Biochemist: Which surface of the target does the binder cover?

Structural biologist: A patch of strands and neighbouring loop on bL21, a bacterial large ribosomal subunit protein, mixing hydrophobic and polar side chains. The structures and binding effects we discuss are all computed, not measured.

Biochemist: Here is the target: MSYAIIKTGGKQYRVRQGDRLRVEKLAGDVGAEISLDSVLALGGGADLKLGDGLGLVTAKILAHGRGRKIRIWKSKRRKGYEKRQGHRQSYTEIQITALPA

And the starting nanobody, numbered sequentially: QVQLVESGGGLVQAGGSLRLSCVVSGSISSYLMMGWYRQAPGKQRELVAAILESGTPGYVDSVKGRFTISKDNAKKTVYLQMNSLKPEDTADYFCNLDLGYYGDNSVWGQGTQVTVSS

Predicted starting complex, target first:
């Protein structure tokens, strides 16, 4: 089964055609098809291919949103008058439509 | 809790060889891939070589023919044999474990420094 390892938003993801995943916020309208050009590896065939020039992974933007608030408990324990509202992480939900040939 | 510990780095003359080791500690039931990345000062971390759980290796063009990735399942260790080293191979080398779940499921080691003198 073919898969790719991609890097976006400083994180690596193993993806296959049809996968849905949340990644760091990407530009583009919901419904748009986009190309992801940071492909680190291609696998699932006879060879494991690495390096530059492996081609593009295409995906469809399904949604943009903000996740759950992040509480920085251990490093932010101090007395203050401002209530913690948390820091929401922006994300883009995508569905992988094609891997490089 | 899975941890990776790299070793084997050091100072070596150009043309020389080093073997890096990455020992996996903790319990894992399976994984997709282990890899070696490197990061030179002021540059981004880059993938160098990877090996699937099945033992199938892969290499970037800049190291093909000079580097060999291998593993020993009994010792839970992944190796990077680096031959014909060049000054441009100087970097901090990091072991990475991809557990094979979708999304960001990587585990990183602390790194081991390789310095290749001219």
């Amino acid at each position: 089964m073919s898969y790719a390892i991609i890097k976006t938003g400083g994180k690596q993801y193993r993806v296959r055609q049809g996968d849905r995943l949340r990644v760091e916020k990407l530009a583009g309208d919901v419904g748009a098809e986009i190309s992801l050009d940071s492909v680190l590896a291609l696998g699932g065939g006879a060879d494991l291919k690495l390096g530059d020039g492996l081609g593009l992974v295409t995906a469809k933007i399904l949604a943009h949103g903000r996740g759950r608030k992040i509480r920085i408990w251990k490093s932010k324990r101090r007395k203050g008058y401002e209530k913690r509202q948390g820091h929401r992480q922006s994300y883009t939900e995508i569905q992988i439509t094609a891997l490089p040939a | 809790q899975v941890q990776l510990v790299e070793s084997g780095g050091g100072l070596v003359q150009a043309g020389g060889s080093l073997r890096l080791s990455c020992v996996v500690s903790g319990s894992i039931s399976s994984y997709l891939m282990m890899g070696w990345y490197r990061q030179a000062p002021g540059k981004q971390r880059e993938l160098v070589a990877a090996i699937l759980e099945s033992g199938t290796p892969g290499y970037v063009d800049s190291v093909k023919g000079r580097f060999t990735i291998s593993k020993d399942n009994a010792k839970k260790t992944v190796y990077l044999q680096m031959n014909s080293l060049k000054p441009e191979d100087t970097a901090d080398y990091f072991c990475n474990l991809d557990l094979g779940y979708y999304g960001d499921n990587s585990v990183w080691g602390q790194g081991t420094q390789v310095t290749v003198s001219s």

How do they meet?

Structural biologist: The binder's framework and CDR2 lie against target L40, L48 and L50, CDR1 meets Y3, I5 and R14, and CDR3 reaches K11, R14 and D19. Binder Y37 hydrogen-bonds to target Q12. Each variant is compared with the template, the best design so far.

Biochemist: In CDR1, L32 rests on target Y3, I5 and R14. Is L32Y predicted to bind more strongly or more weakly?

Structural biologist: Neither; the prediction is equivalent, so the template stays. The pose shifts, the tyrosine keeps only R14, and binder M33 gains target L40, perhaps compensating.

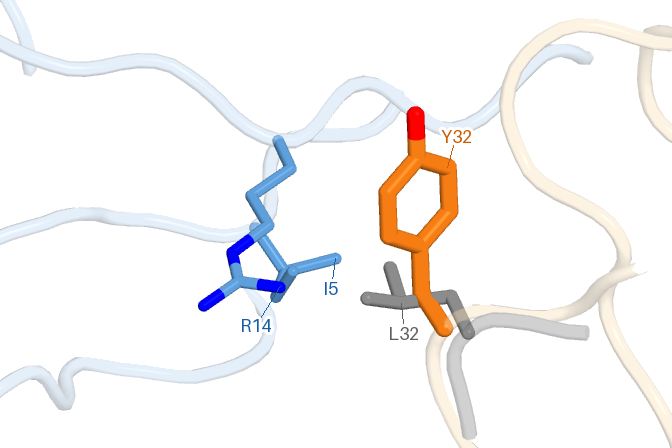
L32Y near target I5 and R14, with the old binder laid onto the new pose; old side chains are gray, new ones orange and target residues blue. Dashes in these pictures mark polar contacts in a single prediction; the text goes by what most predictions agree on, which may be fewer bonds.

Biochemist: In CDR3, Y102 lies against target R14 and D19. Is Y102K a predicted improvement?

Structural biologist: No, roughly equal. The lysine finds no lasting contact, which suggests the ring's packing is dispensable.

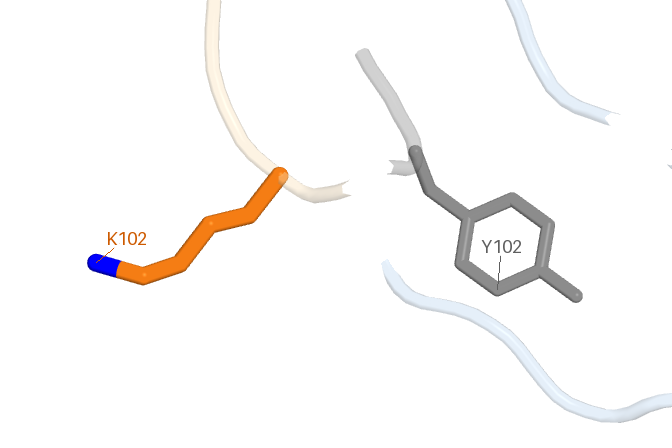
Y102K, with the old binder laid onto the new pose and no target residue close enough to draw.

Biochemist: D104, also in CDR3, packs against target K11. What's the likely effect of D104E?

Structural biologist: Likely no real change. Glutamate keeps the negative charge but only grazes K11, so close packing there seems unimportant.

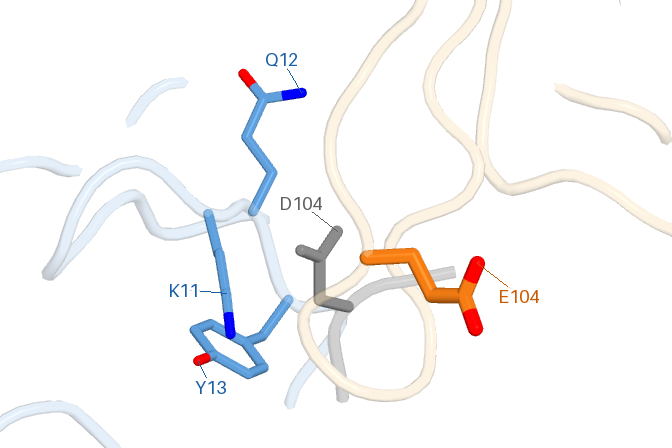
D104E with target K11, Q12 and Y13.

Biochemist: CDR1's M33 brushes target I5, and CDR3's G103 brushes Q12 and Y13. Is M33R/G103P stronger or weaker?

Structural biologist: Predicted weaker, with no reliable placement on the target. Arginine brings charge toward a hydrophobic residue and proline restricts the loop; either could be responsible.

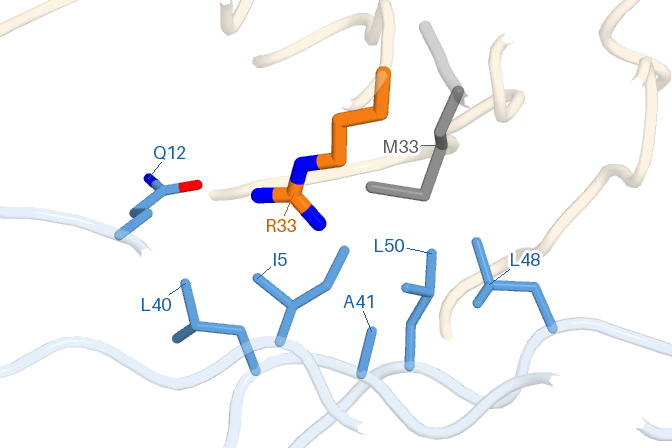
M33R with target I5, Q12, L40, A41, L48 and L50.

Biochemist: In CDR2, A50 sits against target L50, which Y59 just grazes. Does A50R/Y59F improve on the template?

Structural biologist: No, a predicted step backward, and the pose becomes uncertain. A long, charged arginine may fit poorly against leucine, though the lost tyrosine hydroxyl could also matter.

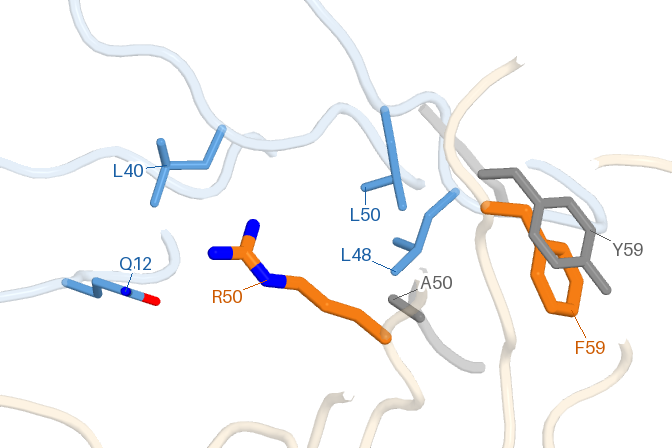
A50R/Y59F with target Q12, L40, L48 and L50.

Biochemist: CDR1's M34 has no stable target contact, and CDR2's P57 skims target L48. What should M34V/P57I do?

Structural biologist: Likely a gain in binding, and it becomes the template. V34 still makes no steady contact, but I57 forms a backbone-to-backbone hydrogen bond with target L48. Proline lacks an amide hydrogen, so replacing it plausibly allows that pairing, although neither mutation appears alone.

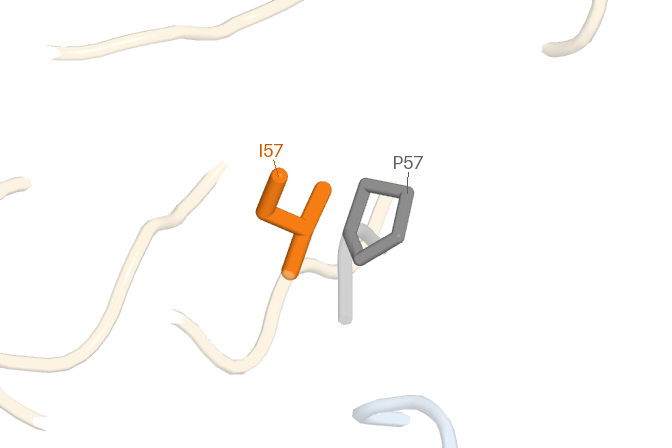
P57I, with no target residue close enough to draw.

Biochemist: Y101 in CDR3 lightly touches target Y13. Is Y101G stronger or weaker?

Structural biologist: Neither; it is predicted to bind equivalently, and we keep the tyrosine. Glycine skims target Q12 and Y13, so the ring apparently contributes little.

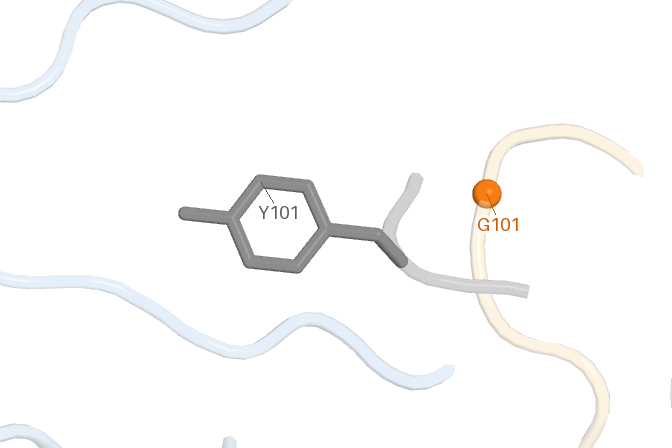
Y101G, with the old binder laid onto the new pose and no target residue close enough to draw.

Biochemist: G58 in CDR2 grazes target L48 and L50. Would G58K be an improvement?

Structural biologist: No, a large step backward in the prediction, with no dependable pose. Beside those leucines there may be no room for a side chain, or the backbone may need glycine's flexibility.

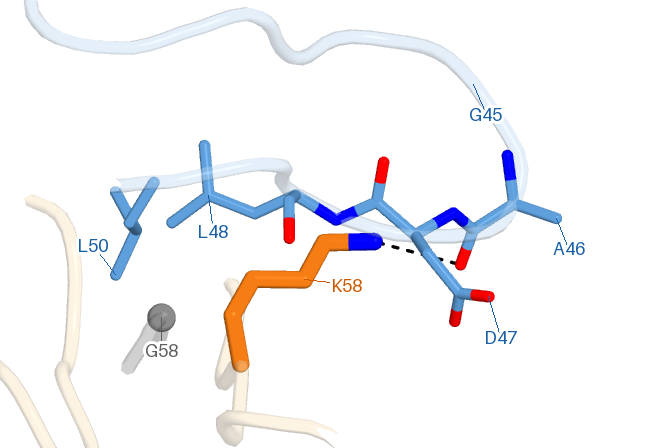
G58K with target G45, A46, D47, L48 and L50.

Biochemist: Back to binder A50, against target L50. What's the likely effect of A50Y?

Structural biologist: Likely a large loss, and the binder no longer settles convincingly. This mutation stands alone, suggesting a space that fits a methyl group but not a ring.

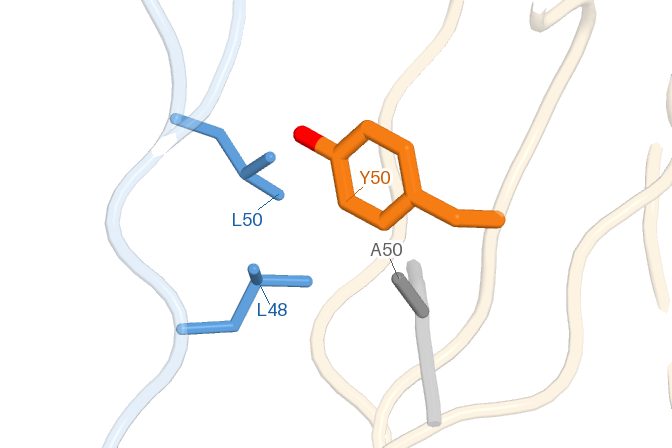
A50Y with target L48 and L50.

Biochemist: Binder Y59 lightly touches target L48 and L50. Is Y59D stronger or weaker?

Structural biologist: Predicted weaker, without a trustworthy pose. Such faint contacts hardly explain it; the tyrosine may support the shape of CDR2.

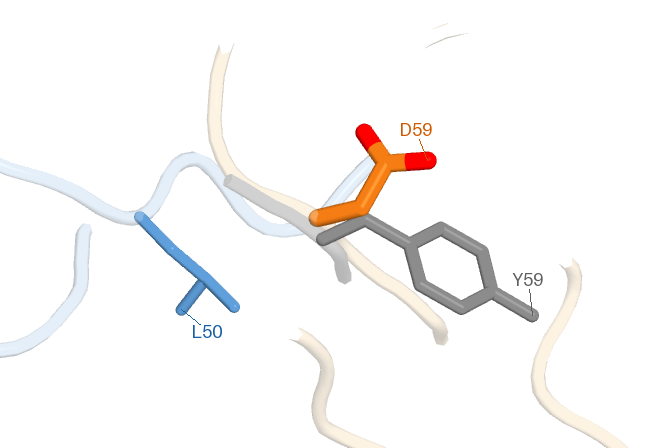
Y59D with target L50.

Biochemist: A50F/Y101L changes the alanine on target L50 and the tyrosine skimming target Y13. Is that an improvement?

Structural biologist: No, it is predicted to be far worse, and its placement is unresolved. I suspect the phenylalanine, since tyrosine alone there is costly while position 101 tolerates glycine, but the pair isn't separated.

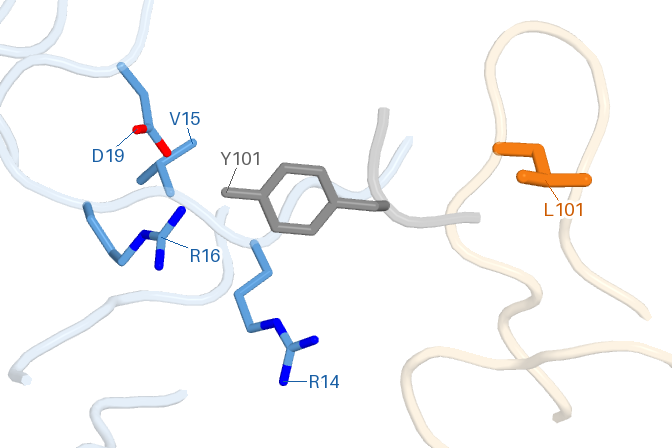
Y101L with target R14, V15, R16 and D19, the variant laid onto the earlier design's pose.

Biochemist: In the template, L52 packs against target L48, T56 against D47 and L48, and I57 bonds to the L48 backbone; Y102 now has no steady partner. What about L52K/T56W/I57M/Y102W?

Structural biologist: Likely a large loss, with no clear binding arrangement. Added charge and bulk around target L48 could disrupt the fit, but no single mutation can be blamed.

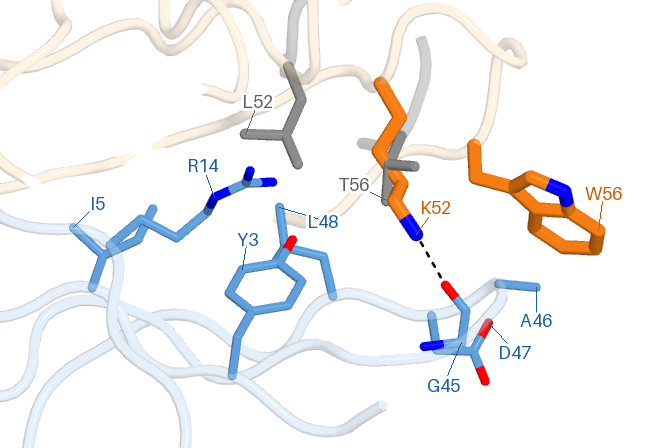
L52K and T56W with target Y3, I5, R14, G45, A46, D47 and L48.

Biochemist: Binder M33 brushes target I5 and Q12, while I57 has that backbone bond to L48. Is M33R/I57P stronger or weaker?

Structural biologist: Predicted much weaker, and no convincing pose emerges. Restoring proline would presumably remove the bond. M33R also appears in both of its weaker pairings without being isolated, so both mutations are suspect.

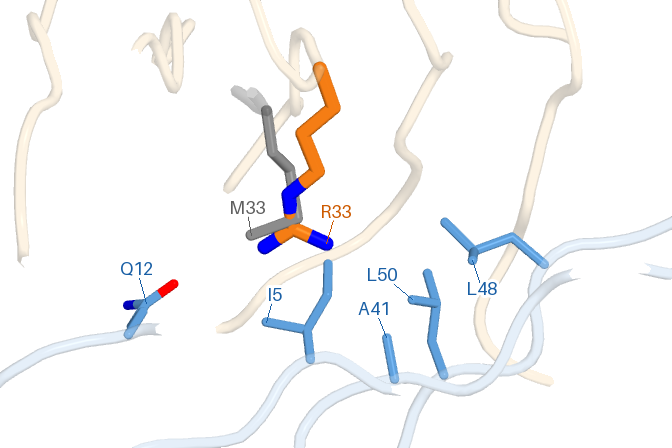
M33R with target I5, Q12, A41, L48 and L50.

Biochemist: D98 in CDR3 hydrogen-bonds to target Q12 and packs against it. Is D98S an improvement?

Structural biologist: Yes, a large predicted improvement, and our new template. Serine keeps both interactions, while binder L32 and M33 gain packing on target I5, and L52 on Y3. A small, neutral group may satisfy the glutamine without the cost of burying a charge, letting the surfaces fit more closely.

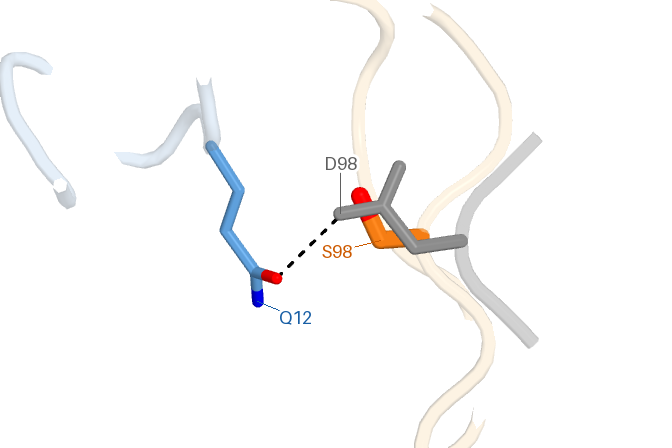
D98S with target Q12.

Biochemist: Binder G58 and Y59 both skim target L48 and L50. What's the likely effect of G58A/Y59K?

Structural biologist: Likely a large loss, leaving the pose in doubt. That fits the earlier losses at each position, though it doesn't show that alanine alone is too big.

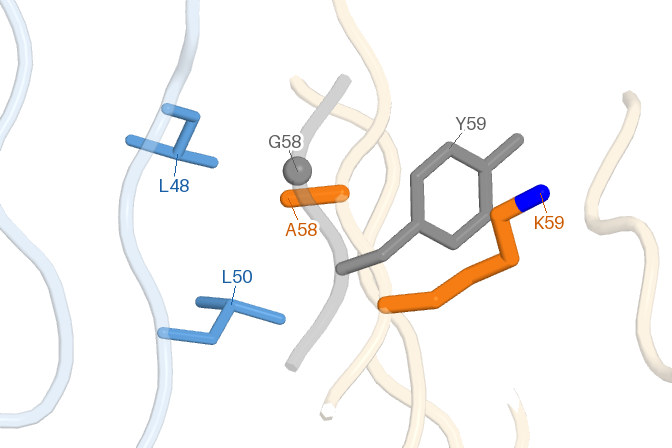
G58A/Y59K with target L48 and L50.

Biochemist: Binder T56 packs on target D47 and L48, I57 bonds to L48, G103's backbone bonds to K11, and S106 grazes Q12. Is T56V/I57A/G103R/S106N stronger or weaker?

Structural biologist: Predicted stronger, so it becomes the template. V56 keeps the packing and A57 the backbone bond, suggesting isoleucine's side chain isn't essential. N106 hydrogen-bonds to the backbone of target G10 and packs on Q12. R103 has no lasting contact, and binder L32 loses target I5. The asparagine's new contacts may help, but credit belongs to the set.

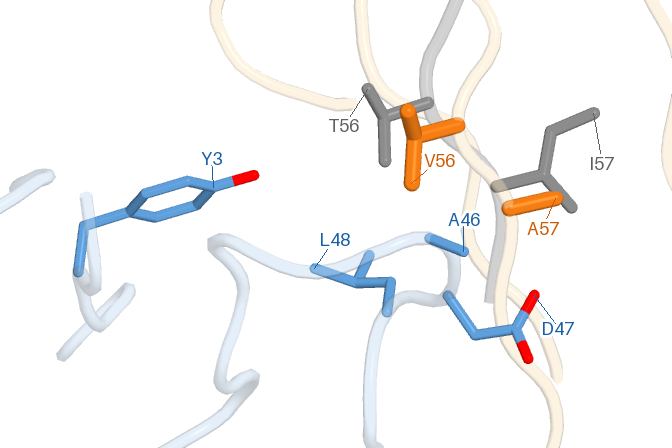
T56V and I57A with target Y3, A46, D47 and L48.

Biochemist: Which design is best overall?

Structural biologist: That one, carrying M34V/T56V/I57A/D98S/G103R/S106N. It is predicted to bind far better than the start, with a confidently modelled interface.

Its sequence is: QVQLVESGGGLVQAGGSLRLSCVVSGSISSYLMVGWYRQAPGKQRELVAAILESGVAGYVDSVKGRFTISKDNAKKTVYLQMNSLKPEDTADYFCNLSLGYYRDNNVWGQGTQVTVSS

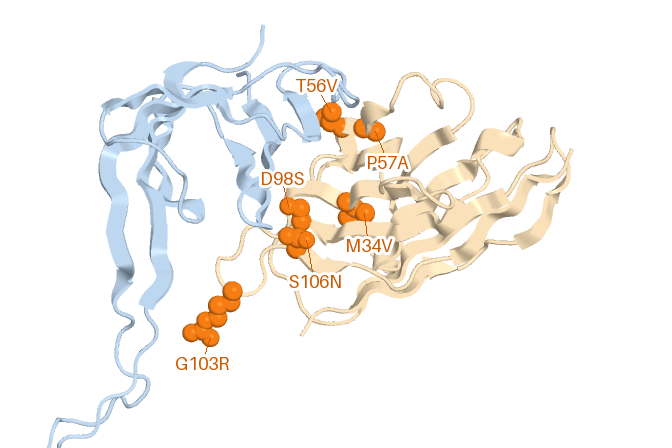
The final complex, with the target pale blue, the binder pale orange and side chains that differ from the start as orange spheres.

Biochemist: So what does this target want from a binder?

Structural biologist: The predictions favor a close, nonpolar fit around its leucines. Binder L47, A50 and V60 cover target L50, with L47 also on L40. Binder L52 and V56 cover target L48, and position 57 pairs with its backbone, apparently best without proline. Nearby, binder M33 meets target I5, L52 meets Y3, and L32 meets R14.

Around target Q12, they favor compact, neutral hydrogen-bonding groups: binder N96, S98, N105 and N106, with serine over aspartate at 98 the clearest single gain.

Keep binder position 50 small, and retain G58 and Y59. Avoid bulk or charge against the target's leucines, and treat arginine at 33 with caution. The single mutations at binder positions 32, 101, 102 and 104 make little predicted difference.